# Reshaping a minibinder against a PTS EIIA domain

An isoleucine sits on a helix of the target, with leucines and asparagines nearby and lysines in a neighboring loop. This site belongs to a PTS EIIA type-4 domain-containing protein from Lachnospiraceae, and our binder has 94 residues. All structures and outcomes here are computed predictions, not measurements.

Target: MKYYKPETVNENLPGIILLSHGPFAVSLLDTARMLFGDAENLAAFSFEEGDDADQYRETFEETIDAFPEGTLILVDLFGGTPCNQVMRYVQERERPLEVVGGMNLPMLLNAVIAREKKNGKEFSLDTVENGKNGIFRVDVERFLQSDDEDEDE

Starting binder: SEENAEDRARAIELFEDIIETLENWPGLSEHIISQAEDLKDAFKKGRPLAILIILLRQLRLRVRNAGPDSPYSKEARELLKELIRIARRLKRRQ

Here is the predicted structure of the unmutated complex.
């Protein structure tokens, strides 16, 4: 199991916690930190081959418990071990928690900015929309056809 | 510096003009406006310009996709282009 968690918690800032199969959560967090330079109240827990699911949950739940209310959980896949284990945490703690799946880099970058003003269901729904709007198809044929006509900078 | 203060003041004006243009666009999703407001606040709080430039470019693409031929879209995209230019200038001076 690979993970990153902060040494100190800013009690006035909702956290963002990433959970994934394999190294994705830690790698996604590292990529965001490379771009932001700020890692305040960000954590990632990667469920690796051979890891125990209960141990994985016990490890990340300490961080969820320490983070302020309004903390957002991002998971990779619906129905995978990371998602199922956070739902077990929700049931055991009876703590309201916002969980978003299908995480990507645009989703995380926008969430870091938005958490200062948004919380709860508004924050998780906004996060979903930003994740979706970060996915795009490049129309290579149109791009090659109109390079000079519609070129930005 | 005095140049940086002028550029920051202009950037804030551009953010406000962009948000106004988007608010006047009939039927536009409120999520686009909310994203623009988040980026204005992040700029005011001094978030890293490299990230803001990336997210402003994504916003500009989203504005285009919402209605490429709309006069509101064309206006907002021109304002965003100028804002991105100013943000890149500010970043170079860091």
């Amino acid at each position: 199991m690979k993970y990153y968690k902060p040494e100190t918690v800013n009690e006035n800032l909702p956290g963002i916690i990433l959970l994934s199969h394999g190294p994705f959560a830690v790698s996604l967090l590292d990529t965001a930190r490379m771009l932001f330079g700020d890692a305040e109240n960000l954590a990632a827990f990667s469920f690796e081959e051979g890891d125990d699911a209960d141990q994985y949950r016990e490890t990340f739940e300490e961080t969820i418990d320490a983070f302020p209310e309004g903390t957002l959980i991002l998971v990779d896949l619906f129905g995978g071990t990371p998602c199922n284990q956070v739902m077990r945490y929700v049931q055991e703690r009876e703590r309201p928690l916002e969980v978003v799946g299908g995480m990507n880099l645009p989703m995380l970058l926008n969430a870091v900015i938005a958490r200062e003003k948004k919380n709860g269901k508004e924050f998780s729904l906004d996060t979903v929309e930003n994740g979706k709007n970060g996915i795009f198809r490049v129309d290579v044929e149109r791009f090659l056809q109109s390079d000079d006509e519609d070129e930005d900078e | 510096s005095e140049e940086n203060a002028e550029d920051r003041a202009r950037a804030i004006e551009l953010f406000e003009d962009i948000i106004e243009t988007l608010e006047n666009w009939p039927g536009l999703s409120e999520h686009i406006i909310s994203q623009a407001e988040d980026l204005k606040d992040a700029f005011k709080k001094g978030r890293p310009l490299a990230i803001l430039i990336i997210l402003l470019r994504q916003l500009r693409l989203r504005v285009r996709n919402a209605g490429p031929d709309s006069p509101y879209s064309k206006e907002a995209r021109e304002l965003l282009k100028e804002l991105i230019r100013i943000a890149r200038r500010l970043k170079r001076r860091q």

Each variant is compared with the template, the best design so far. Mutations come in groups, so explanations are inferences. Residues belong to the binder unless labelled as the target's.

## 1. L39→W + D41→S + K45→L + I84→A

On helix 2, L39 grazes target I113, while D41 and K45 form salt bridges with target K117 and E116. I84 has no steady contact.

Predicted binding falls. W39 packs on target I113 and S41 hydrogen-bonds to target K117, but L45 hardly reaches target E116. The added packing may not repay the lost charge pairs.

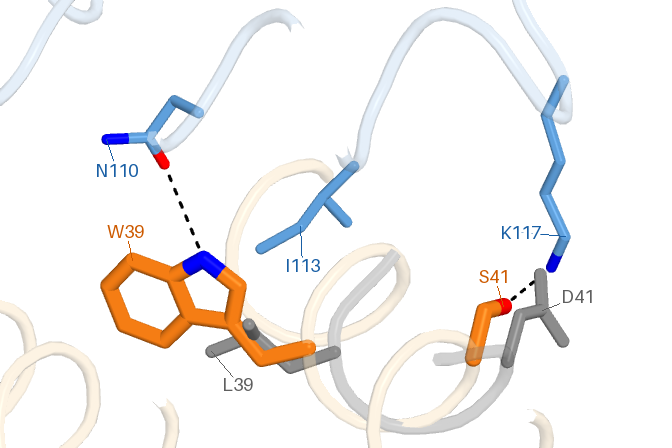
D41→S and L39→W near target N110, I113 and K117, with old side chains gray, new ones orange and target residues blue. In every panel, a dashed line is a polar contact in that particular model; the description keeps to bonds found in a majority of the models.

## 2. L39→P + L52→F + I84→V

L39 and helix 3's L52 both brush target I113, while I84 lies off the interface.

The variant shows far poorer predicted binding. It cannot be placed reliably on the target, so there are no contacts to read. Proline lacks the backbone hydrogen a helix needs and may disrupt helix 2.

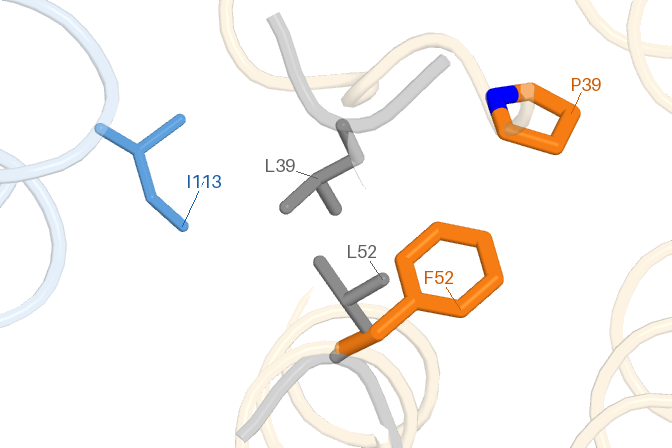
L39→P and L52→F near target I113, laid onto the template's pose.

## 3. S34→E + A42→N + R85→Y + R88→K

S34 hydrogen-bonds to target K118, and A42 rests on target I113. Both helix 4 arginines skim target E153.

These mutations are expected to lower binding. E34 pairs with target K118 but also approaches target E122, a like charge that may offset the gain. N42 puts a polar amide against the nonpolar target I113.

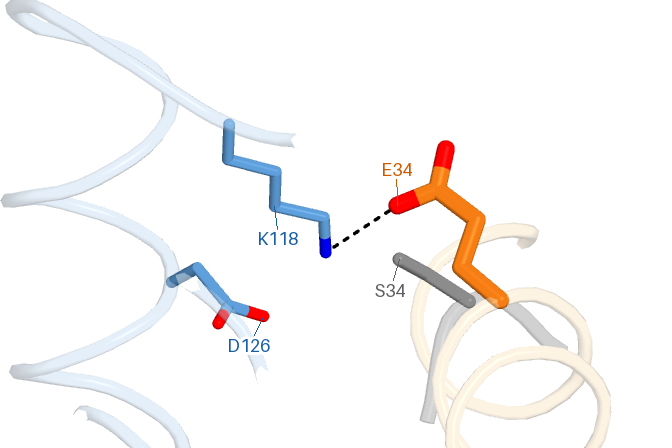
S34→E with target K118 and D126.

## 4. L39→K + P48→I + R62→W + R88→K

L39 lightly touches target I113, the loop residue P48 lies on target F36, and R62 lies on target N133. R88 brushes target E153.

The modelled interaction is weaker than the template's. K39 hydrogen-bonds to target N110, while I48 and W62 keep the old partners. These contacts do not explain the drop, though placing a charge at position 39 could be costly.

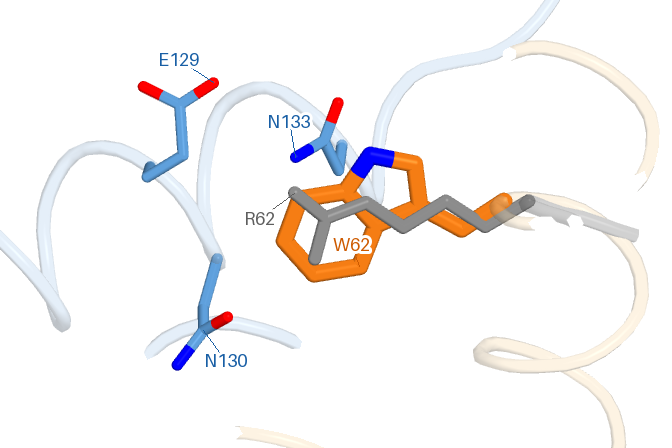
R62→W with target E129, N130 and N133.

## 5. H31→N + I51→L + R62→N

H31 on helix 2 rests against target E129. On helix 3, I51 meets target L35, F36 and L109, and R62 meets target N133.

This binder is predicted to grip better and becomes the template. N31 keeps its packing and adds hydrogen bonds to target D126, N130 and N133, while L51 and N62 retain their partners. An amide both donates and accepts hydrogen bonds, so N31 plausibly suits this polar patch.

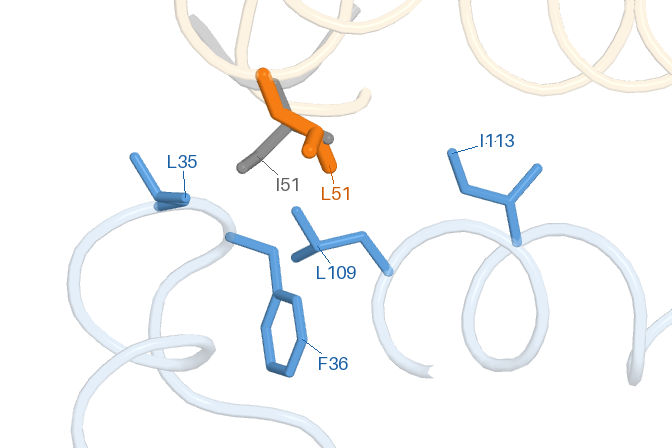
I51→L with target L35, F36, L109 and I113.

## 6. D41→S + R47→N + A50→K + L61→R

D41 and the loop residue R47 form salt bridges with target K117 and E116. A50 has no steady partner, and L61 lies against target F136.

Together they confer improved predicted binding, and all carry forward. Both salt bridges go, but K50 reaches target L35 and R61 still packs on target F136. D38 and L39 settle onto target I113, and I54 replaces L51 against target L35. The added packing may outweigh the lost charge pairs. D41→S also appears in variant 1, so it does not decide the outcome alone.

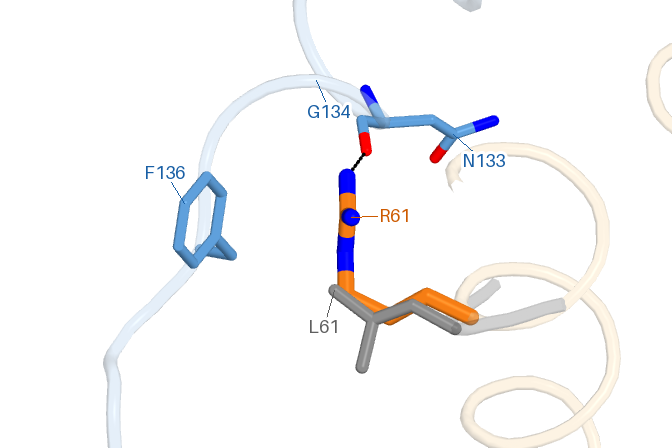
L61→R with target N133, G134 and F136.

## 7. D38→M + S41→R + R61→Y

D38 packs on target I113 and A114 and pairs with target K118, despite the like charge of target D126 nearby. S41 grazes target K117, and R61 rests on target F136.

Computed binding drops sharply. M38 keeps the packing but loses the salt bridge, R41 brings positive charge against target K117, and Y61 stays on target F136. L39 and A42 leave target I113. Both charge pairing and fit probably suffer.

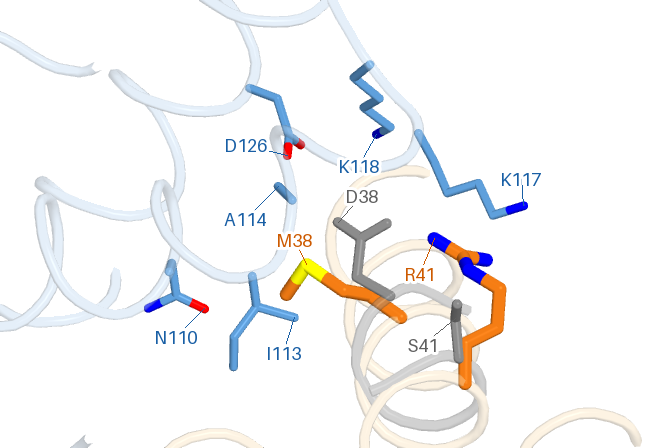
D38→M and S41→R with target I113, A114, K117 and K118.

## 8. Q35→N + A42→G + Q58→R + K81→R

Q35 and Q58 hydrogen-bond to target N110. A42 touches target I113, and K81 pairs with target E149.

The variant shows much poorer predicted binding. N35 switches to target N130 and R81 makes no salt bridge, although R58 keeps target N110 and adds a hydrogen bond to the backbone of target P106. G42, D38 and L39 all lose their packing on target I113. Glycine removes a methyl group and tends to loosen helices, which may contribute.

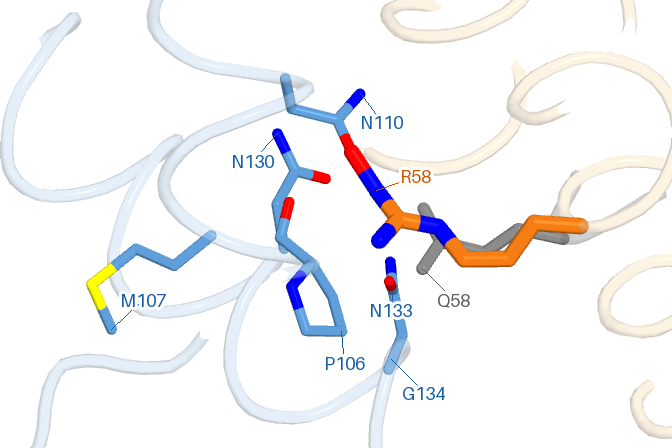
Q58→R with target P106, N110 and N133.

## 9. F15→Y + K45→R + I54→V + R64→Y

F15 on helix 1 has no steady contact. K45 pairs with target E116, I54 packs on target L35, and R64 sits near the like charge of target R142.

Introducing these mutations should raise binding, according to the model, and this becomes the template. R45 trades the salt bridge for a hydrogen bond to the backbone of target I113, still lying against target E116. Y64 removes the like-charge pairing. Either could outweigh the lighter packing of V54 and the departure of L51 from target F36.

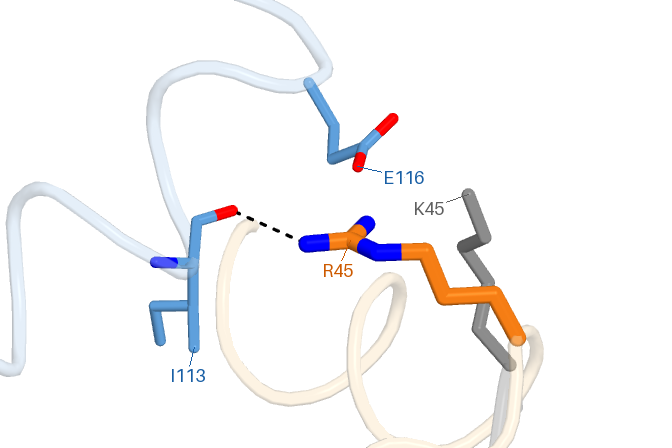
K45→R with target I113 and E116.

## 10. D38→Y + L39→F + K50→E + V54→M

D38 pairs with target K118 and, like L39, touches target I113. K50 packs on target L35 and hydrogen-bonds to the backbone of target M34. V54 skims target L35 and L109.

The modelled interaction is far weaker. Y38 replaces the salt bridge with hydrogen bonds to target K118 and D126, and E50 loses steady contact. F39 and M54 pack on target I113 and L35, but L55 leaves target L109 and N110. The added bulk may unseat helix 3.

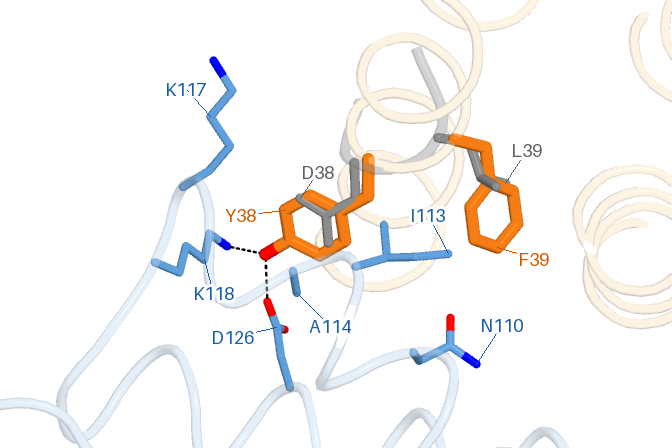
D38→Y and L39→F with target I113, A114, K118 and D126.

## 11. D38→W + L55→V + R61→Y + N62→Y

D38 holds target K118, and L55 spans target L109, N110 and I113. R61 and N62 rest on target F136 and N133.

This binder is predicted to grip much worse. The tyrosines keep those partners, but W38 cannot form a salt bridge and the shorter V55 reaches only target I113. L39 and A42 lose that isoleucine, suggesting a poorer fit at the center.

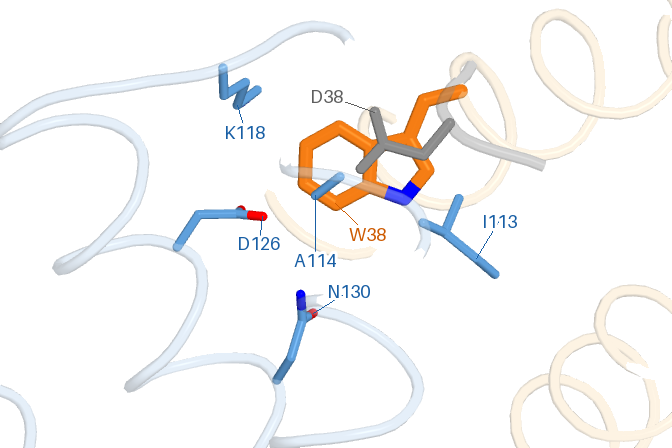
D38→W with target A114, K118 and D126.

## 12. N4→D + E20→A + R61→E

N4 and E20 on helix 1 make no steady contact, while R61 lies on target F136.

They confer essentially no change in predicted binding, so the template stays. E61 exchanges that packing for a salt bridge with target R142. Position 61 appears to accept either charge, each with its own partner.

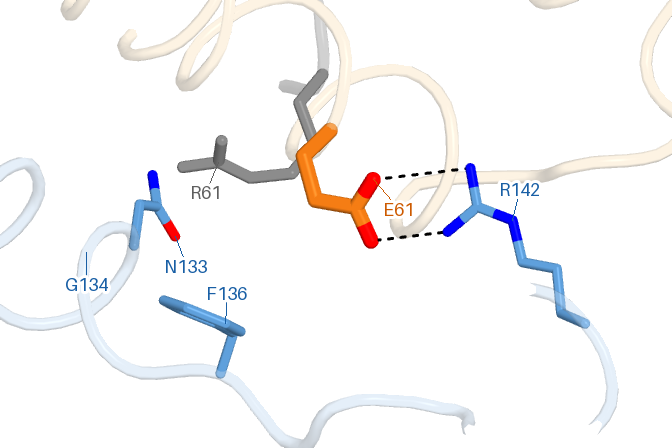
R61→E with target F136 and R142.

## 13. S34→D + D38→N + L55→W + R61→G

S34 and D38 both engage target K118. L55 covers target L109, N110 and I113, and R61 touches target F136.

Predicted binding falls steeply, and no dependable arrangement emerges. Tryptophan may overcrowd position 55, and N38 lacks the charge for a salt bridge, but the causes cannot be separated.

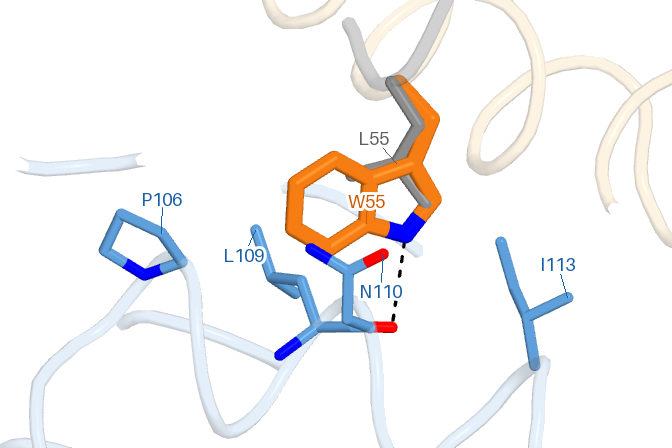
L55→W with target P106, L109, N110 and I113.

## 14. Q35→R + D38→E + L55→V

Q35 hydrogen-bonds to target N110, which L55 also touches. D38 lies against target I113 and A114 and pairs with target K118.

The variant shows poorer computed binding. R35 moves to target N130, and V55 again reaches only target I113. E38 keeps the salt bridge but, along with L39 and A42, leaves that isoleucine. Preserving charge seems insufficient when packing erodes.

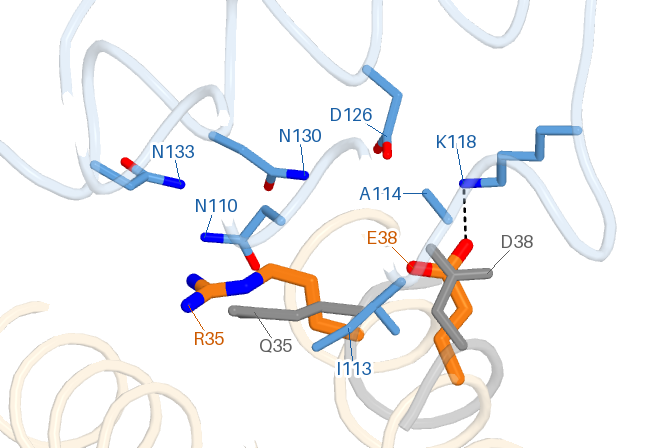
D38→E and Q35→R with target N110, A114, K118 and N130.

## 15. Q35→H + S41→D + K50→F + R61→M

Q35 bonds to target N110, and S41 brushes target K117. K50 engages target M34 and L35, and R61 rests on target F136.

These mutations are expected to lower binding. H35 and M61 keep their partners, and D41 restores the salt bridge with target K117. F50 packs on target L35 but cannot hydrogen-bond to the backbone of target M34, and L55 leaves target N110. Those losses may tip the balance.

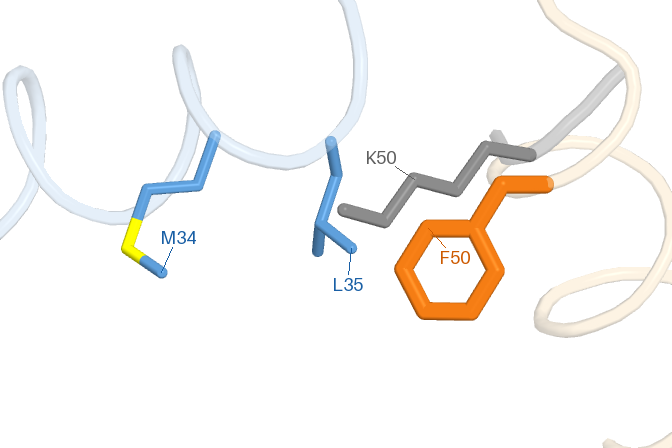
K50→F with target M34 and L35.

## The resulting design

The best design is variant 9, which includes the mutations of variants 5 and 6. Its interface is modelled confidently, and its predicted binding is far better than that of the starting binder.

Final binder: SEENAEDRARAIELYEDIIETLENWPGLSENIISQAEDLKSAFKRGNPLKLLIVLLRQLRRNVYNAGPDSPYSKEARELLKELIRIARRLKRRQ

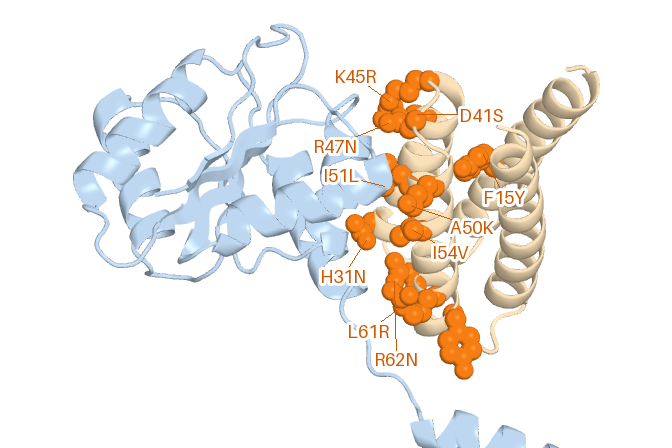
The final complex, with the target pale blue, the binder pale orange and side chains that differ from the start as orange spheres.

## What this target wants

The predictions favor modest nonpolar side chains at the center: L39 and A42 on target I113, L51 on target L35 and L109, and L55 spanning target L109, N110 and I113. P48 covers target F36.

Around this core, they favor well-placed polar groups. N31 bonds to target D126, N130 and N133, and Q35 to target N110. S34 and D38 hold target K118, with aspartate supplying both charge and packing. The long side chains of R45 and K50 pack against the target while donating hydrogen bonds to its backbone. Position 61 appears more flexible, and salt bridges from positions 41 and 47 seem dispensable.

Every variant that replaces D38, L39, A42 or L55 is predicted to bind worse, although none isolates a single mutation. The results argue against crowding or shrinking this core, putting proline or glycine into helix 2, and giving up the backbone hydrogen bond of K50.